Researcher: The site on nucleoid-associated protein KVU_0418 is a methionine-rich helical surface, with scattered polar side chains and phenylalanines in the flanking loops. How does a helical minibinder cover something so greasy and flexible while accommodating its polar groups?

Target sequence: MFKGMGGLGDMAKMMKTAQDMQEKMQRLQEDLENTVVEGQSGAGLVRVSVTAKGEIRALSIDPSILVASEKEVVEDLILAAIRDGQSRAAERSAQETRRMADGLGLPPDFKLPF

Starting binder: SDSDSDSDSESERQLRELRQMRRQAPKLLRAFLKRVERLLEIIEKGGGGPPGETLKAMVFQLLRRMLKIYRRVQRDIEEEMEEVKAMN

Folding the sequences together gives this model.
């Protein structure tokens, strides 16, 4: 009947796309919270569990290095394990975000910043 | 092809429908903008960096496309209203 009717349909399709994106982004956030990576240092003597969102969940230190005279070494190894874990978490987060973006079925003229 | 003085003319009926569409389009846009705000909040809670920038770029492209559609819809509705008026 009117040209504007098809245009309202196009607006509704855009709303549906935005709703789908919101659902996928919410699932992504939940998935990242539940995804754990492991950082390590000292050939595995210190290990850290970090979520893909960057939350530190666990710390494991081999008892062989828990000597009071080695306090600064232990502290350095803990920091190194945290940095490693956070780096791996960031890599995992970027990977999962890119997978979600690729799966949205956006128009071919959609430009990603990467 | 009858015309009854108790019923609206075809032109008046068409104009009423077009005005309804003109009112509906801004409501759809407003709802979409609220959705965009929600998307940006989710991105903010997820943290910054390259993943967040990717998602923001996607959201802004979605917004730009919706605004382009909206402007076309408003233009088409106004043109059709003028065509209906000109036939009377």
């Amino acid at each position: 009947m009117f040209k504007g009717m098809g245009g309202l349909g196009d607006m509704a399709k855009m709303m549906k796309t935005a709703q789908d994106m919101q659902e996928k982004m919410q699932r992504l956030q939940e998935d990242l919270e539940n995804t754990v990576v492991e950082g390590q240092s000292g050939a595995g003597l210190v290990r850290v569990s970090v979520t893909a969102k960057g939350e530190i969940r666990a710390l494991s230190i081999d008892p062989s290095i828990l000597v009071a005279s080695e306090k600064e070494v232990v502290e350095d190894l803990i920091l190194a394990a945290i940095r490693d874990g956070q780096s791996r978490a960031a890599e995992r987060s970027a990977q999962e975000t890119r997978r979600m973006a690729d799966g949205l079925g956006l128009p071919p003229d959609f430009k990603l910043p990467f | 092809s009858d015309s009854d003085s108790d019923s609206d003319s075809e032109s008046e009926r068409q104009l009423r429908e077009l005005r309804q569409m003109r009112r509906q389009a801004p409501k759809l846009l407003r709802a979409f903008l609220k959705r965009v705000e929600r998307l940006l909040e989710i991105i903010e809670k997820g943290g910054g960096g390259p993943p967040g920038e990717t998602l923001k770029a996607m959201v802004f492209q979605l917004l730009r496309r919706m605004l382009k559609i909206y402007r076309r819809v408003q233009r088409d509705i106004e043109e059709e209203m003028e065509e209906v008026k000109a036939m009377n």

Modeller: The starting binder lays two helices against it. Every structure here, and every gain, loss or lack of change, is a computational estimate rather than a measurement.

Researcher: The first trial combines L18G, I42F and I69V. Binder Leu18 rests on target Phe2, Ile42 on target Gln22, Met25 and Gln26, and Ile69 on target Asp10 and Met14. What happens?

Modeller: The predicted effect is strongly negative, and the binder shifts position. Gly18 leaves target Phe2, Phe42 meets target Gln29 instead, and Val69 only grazes target Met14. Lost hydrophobic cover and a bulky ring could both contribute.

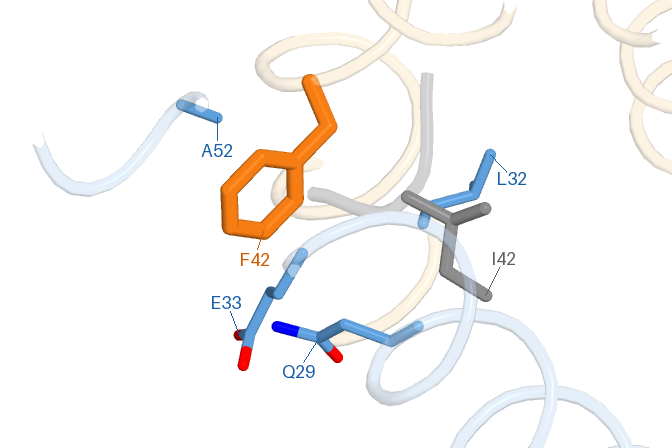
I42F near target Gln29 and Leu32, with the old binder overlaid on the new pose; old side chains are gray, new ones orange and target residues blue. Throughout, dashed lines are the polar contacts of just the one model drawn; only those that persist from model to model count as bonds in the text.

Researcher: What about L18A, I69V and Y70L? The first two positions have those same partners, and binder Tyr70 touches target Met11.

Modeller: Here the predicted effect is sharply negative, with no reliable binding arrangement. Shrinking three side chains together may remove too much nonpolar surface. The starting binder remains the working design.

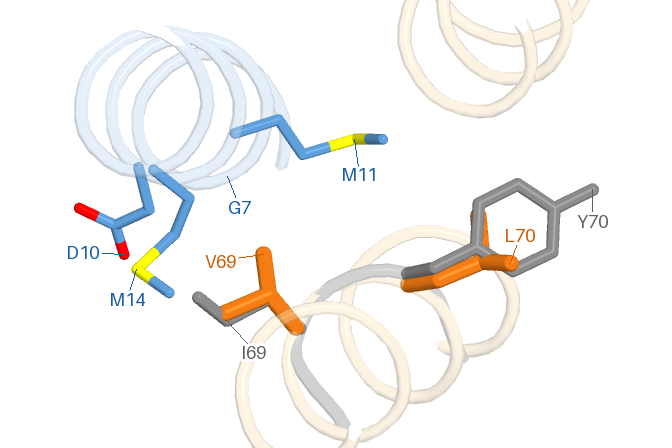
I69V and Y70L beside target Asp10, Met11 and Met14.

Researcher: Consider L39M, P51Q and Q61E. Binder Leu39 contacts target Met21, Gln22 and Met25, while Pro51 skims the helix around target Thr97. Binder Gln61 touches target Phe110 and hydrogen-bonds to the backbone of target Lys111.

Modeller: The predicted effect is positive, and all three enter the working design. Met39 adds target Ala18 to its partners, Gln51 stays in light contact, and Glu61 keeps Phe110 but loses the hydrogen bond. Several contacts elsewhere also disappear, so the contacts do not readily explain the gain.

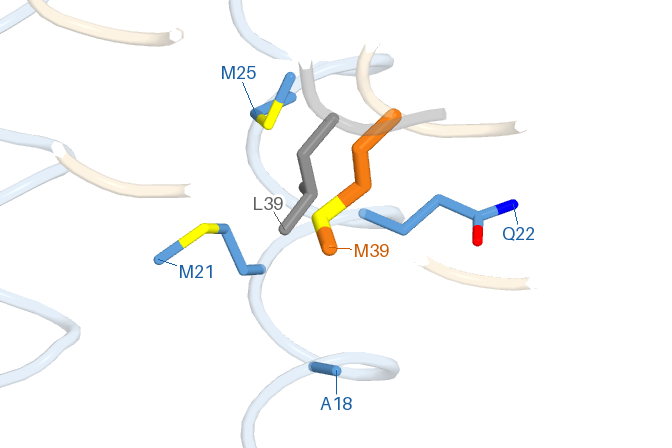
L39M among target Ala18, Met21, Gln22 and Met25.

Researcher: And D76S, where the binder's aspartate lies against target Lys3?

Modeller: Its predicted effect is neutral, so it is not kept. Ser76 only brushes target Lys3 and Gly4, suggesting that a negative charge here contributes little.

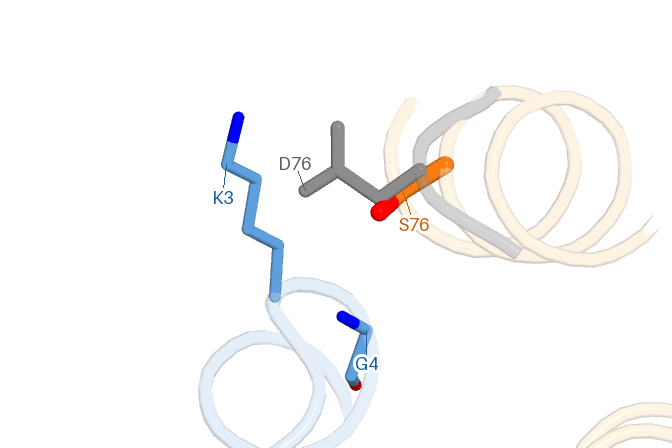
D76S near target Lys3 and Gly4.

Researcher: I42V shortens the binder side chain that touches target Gln22, Met25 and Gln26. Does that matter?

Modeller: The prediction hardly moves, and Ile42 stays. Valine holds Met25 and Gln26 while giving up Gln22, so that contact seems dispensable.

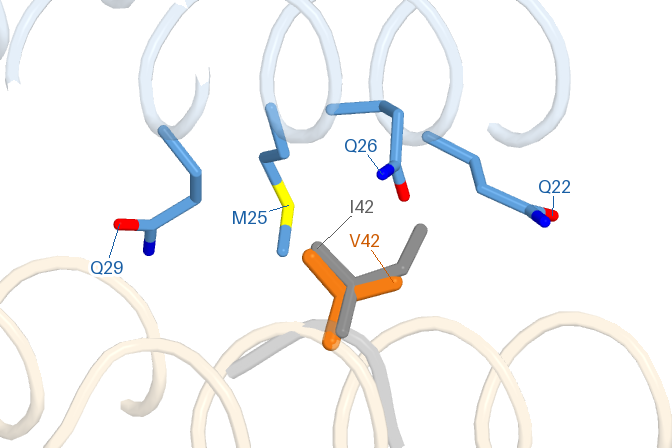
I42V facing target Gln22, Met25 and Gln26.

Researcher: Next come R35Q, K56E and R72Y. Binder Arg35 lies along target Ala18, Gln19 and Gln22, hydrogen-bonding to the last. Binder Lys56 grazes target Phe114, and Arg72 forms a salt bridge with target Asp10.

Modeller: Together they have a large negative predicted effect, and the binder finds no dependable placement. Losing the salt bridge may matter, but three positive charges vanish at once, so the cause is unresolved.

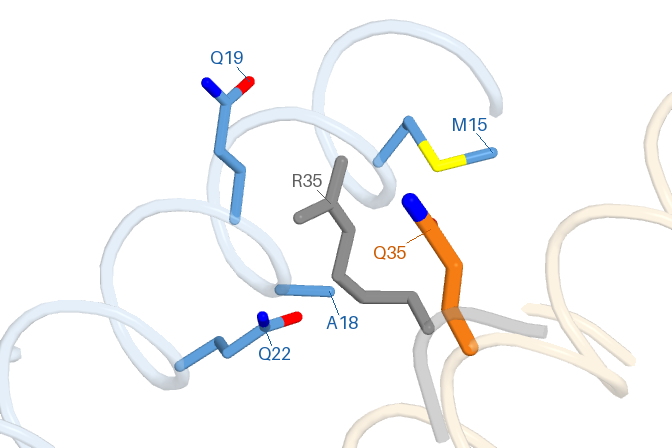
R35Q near target Ala18, Gln19 and Gln22, with the variant overlaid on the earlier pose.

Researcher: How do R35W, E61I and R64I fare? Binder Arg35 has the partners just described, Glu61 touches target Phe110, and Arg64 makes no lasting target contact.

Modeller: Their predicted effect is negative. Trp35 hydrogen-bonds to the backbone of target Ala18 and reaches target Met21, while Ile61 adds target Leu106. However, binder Met39 loses Ala18, and Ile42 loses target Gln22 and Gln26. The large ring may displace its neighbours, though it is not tested alone.

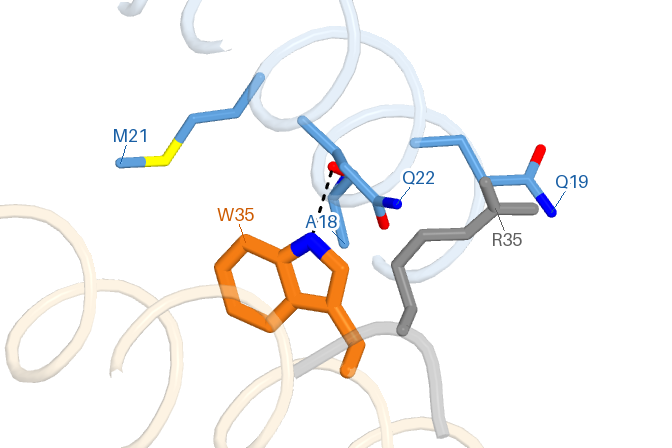
R35W beside target Ala18, Gln19, Met21 and Gln22.

Researcher: A31M lengthens a binder residue that only just reaches target Met15. What follows?

Modeller: A neutral predicted effect, so Ala31 stays. Met31 does settle against Met15, but an additional hydrophobic contact need not improve a design.

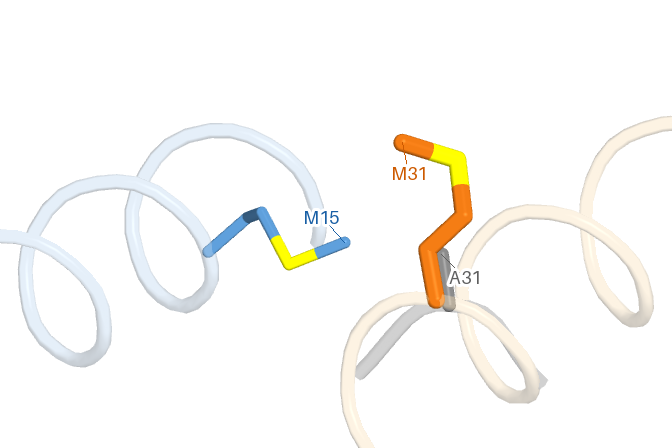
A31M next to target Met15.

Researcher: What of M21L? The binder's own Met21 touches target Phe2, Gly4, Met5 and Leu8.

Modeller: The predicted effect is negligible, and the methionine is retained. Leucine keeps only Met5 and Leu8, while binder Gln24 gains contact with Leu8. This position apparently need not reach Phe2.

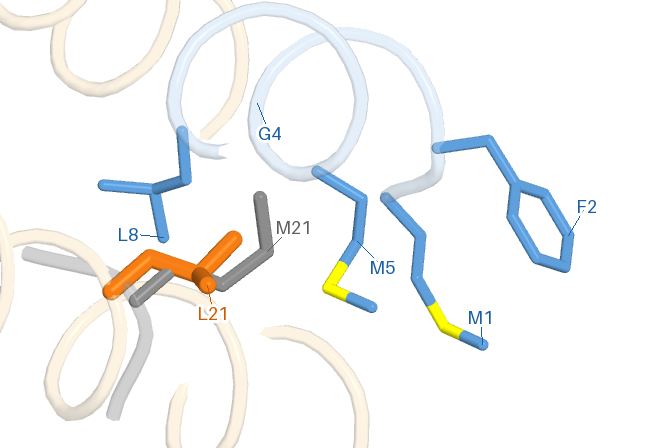
M21L near target Phe2, Gly4, Met5 and Leu8.

Researcher: Take M39L, E61Q and R71E. Binder Met39 contacts target Ala18, Met21, Gln22 and Met25, Glu61 contacts target Phe110, and Arg71 has no steady partner on the target.

Modeller: The combination is predicted to be neutral and is not adopted. Leu39 drops Ala18, Gln61 regains its backbone hydrogen bond to target Lys111, and Glu71 stays off the interface. Reversing two earlier substitutions costs little, which hints that P51Q mattered in that gain, although no trial isolates it.

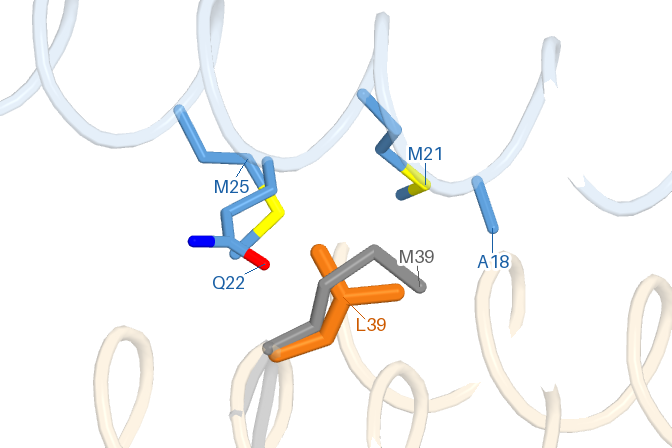
M39L among target Ala18, Met21, Gln22 and Met25.

Researcher: Now L18F, R35I and R72I. These replace the binder's leucine on target Phe2, its arginine along target Ala18, Gln19 and Gln22, and its arginine paired with target Asp10.

Modeller: The predicted effect is heavily negative, leaving no trustworthy model of the complex. Both trials that replace binder Arg72 end this way, but both also change Arg35 and another residue, so the salt bridge is only a suspect.

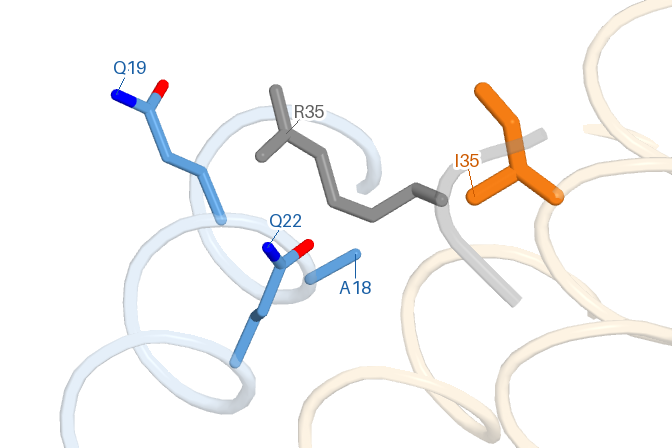
R35I near target Ala18, Gln19 and Gln22, with the variant overlaid on the earlier pose.

Researcher: What does R35V do alone? It removes the same binder arginine, with its hydrogen bond to target Gln22.

Modeller: It has a positive predicted effect and joins the working design. Val35 keeps target Ala18, Gln19 and Gln22 and adds target Met15. Elsewhere, binder Arg38 gains Gln22 and Gln51 hydrogen-bonds to target Lys53, while a few other contacts lapse. A compact nonpolar group probably fits here better than a long charged one. The earlier losses involving position 35 may therefore reflect the particular replacements or their accompanying substitutions.

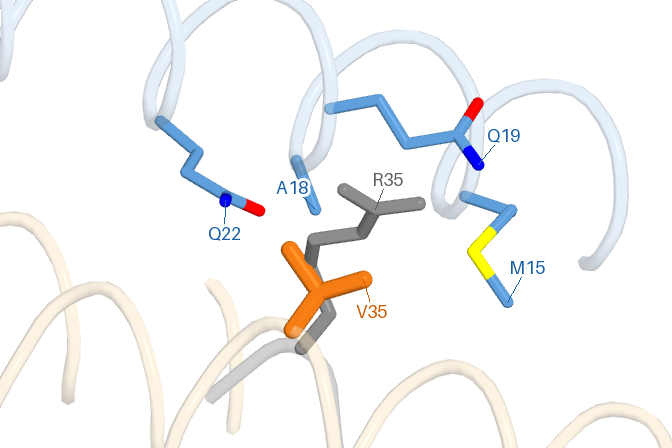
R35V against target Met15, Ala18, Gln19 and Gln22.

Researcher: Then L18A, M21H and E80D? Binder Leu18 touches target Phe2, and binder Met21 touches target Phe2, Gly4, Met5 and Leu8. Binder Glu80 contacts Phe2 and hydrogen-bonds to the backbone of target Lys3 and Gly4.

Modeller: For this set, the predicted effect is negative. Ala18 still touches Phe2, but His21 keeps only Met5 and Leu8, and the shorter Asp80 loses the bond to Gly4. The hold on the target's N-terminal end probably loosens.

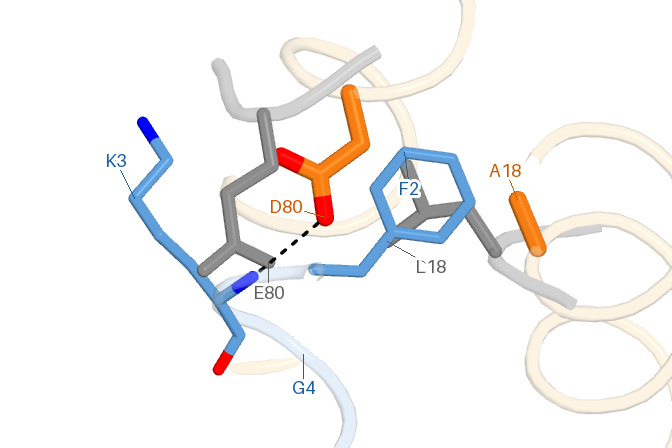
E80D and L18A around target Phe2, Lys3 and Gly4.

Researcher: Suppose M21H comes by itself, replacing the binder methionine that spans those same target residues.

Modeller: The predicted effect is neutral, so the working design stands. Histidine again keeps just target Met5 and Leu8. The previous loss therefore probably comes from L18A, E80D or the combination.

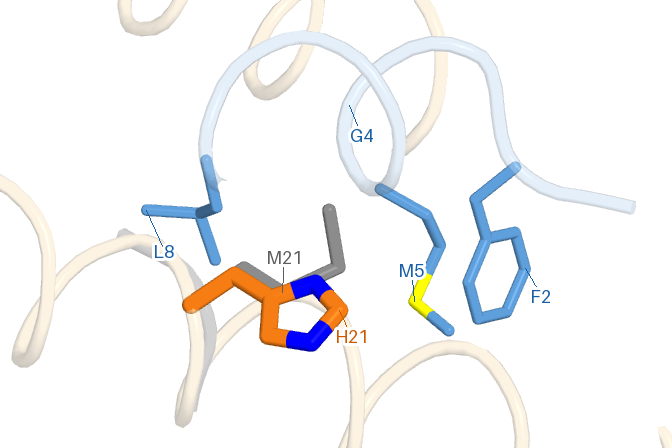
M21H near target Phe2, Gly4, Met5 and Leu8.

Researcher: How about F32L, L55I and D76H? Binder Phe32 covers target Met14, Met15 and Ala18, Leu55 meets target Met25 and Thr97, and Asp76 touches target Lys3.

Modeller: A large negative effect is predicted, and no convincing complex emerges. Since position 76 tolerated serine, I suspect the lost aromatic ring or the branching of Ile55 close to the backbone, but histidine cannot be excluded.

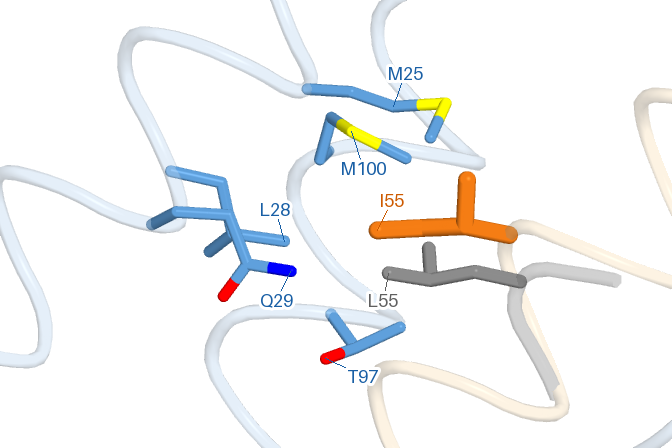
L55I near target Met25, Leu28 and Thr97, with the variant overlaid on the earlier pose.

Researcher: Another trial combines L29K, V35T and D76E. Binder Leu29 grazes target Met11, Val35 contacts target Met15, Ala18, Gln19 and Gln22, and Asp76 meets target Lys3.

Modeller: Overall the predicted effect is neutral, and none is carried forward. Lys29 remains peripheral, Glu76 keeps Lys3, and Thr35 keeps Ala18 and Gln22. Threonine resembles valine in shape, so compactness may matter more here than being strictly nonpolar.

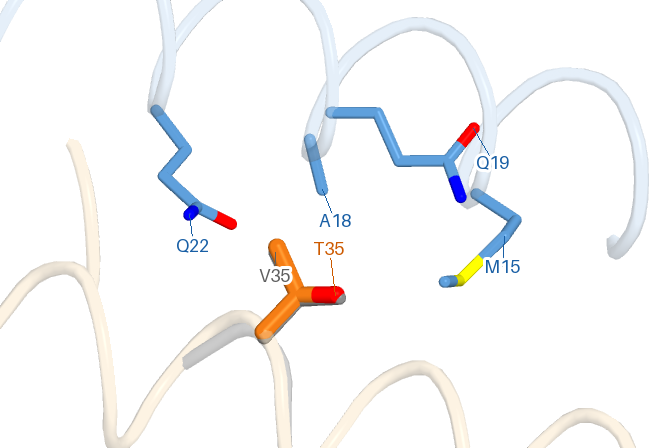
V35T facing target Met15, Ala18, Gln19 and Gln22.

Researcher: And A25V, V59P and M66I? Binder Ala25 lightly touches target Leu8 and Met11, Val59 contacts target Met25, and Met66 lies on target Met11 and Met14.

Modeller: The predicted effect is severely negative, with the binder's placement left uncertain. Proline cannot donate a backbone hydrogen bond and probably disrupts the binder's second helix, though the two branched replacements may also fit poorly.

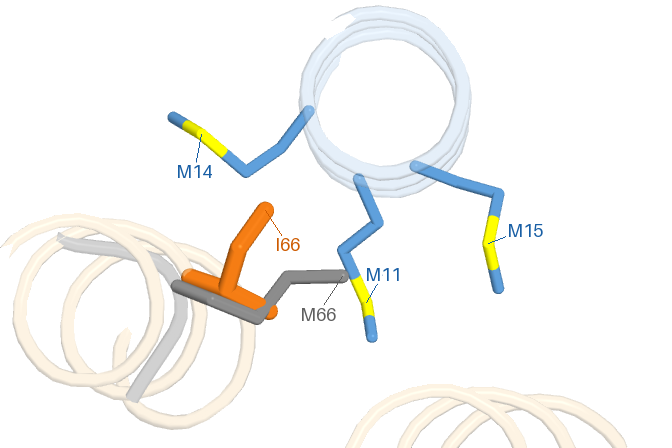
M66I near target Met11, Met14 and Met15, with the variant overlaid on the earlier pose.

Researcher: Which design comes out best overall?

Modeller: The one carrying R35V, L39M, P51Q and Q61E. Its predicted improvement over the start is large, and its interface is modelled with confidence.

Final binder: SDSDSDSDSESERQLRELRQMRRQAPKLLRAFLKVVERMLEIIEKGGGGPQGETLKAMVFELLRRMLKIYRRVQRDIEEEMEEVKAMN

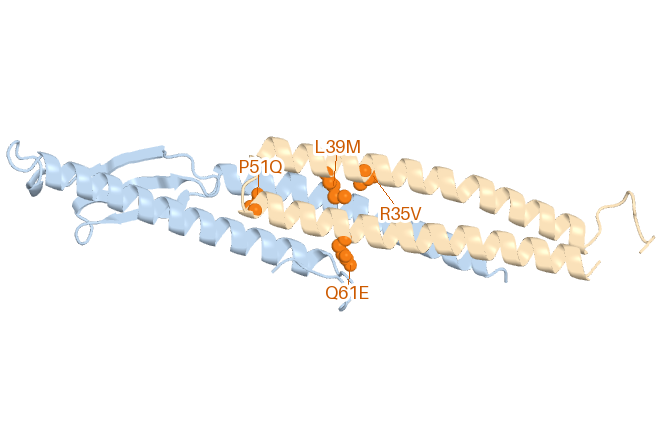
The whole final complex, with the target pale blue, the binder pale orange and side chains that differ from the start shown as orange spheres.

Researcher: So what does this target want from a binder?

Modeller: The predictions favor a continuous hydrophobic face. Binder Phe32, Leu62, Met66, Ile69 and Tyr70 cover the stretch from target Met11 to Ala18, while binder Met39, Ile42, Leu55 and Val59 surround target Met25. The clearest single lesson is a compact side chain, preferably valine, at binder position 35.

At the edges, they favor keeping binder Leu18 on target Phe2, a glutamate at 80 long enough to reach the target backbone, Gln51 hydrogen-bonding to target Lys53 and Thr97, and Arg65 pairing with target Asp109. Binder positions 21, 31 and 76 tolerate some variation, and valine serves at 42.

They disfavor shrinking several hydrophobic side chains together, placing bulky rings at 35 or 42, putting proline inside a helix, and replacing Leu18 or Arg72. Those warnings all come from combined substitutions, so each individual cause remains an inference.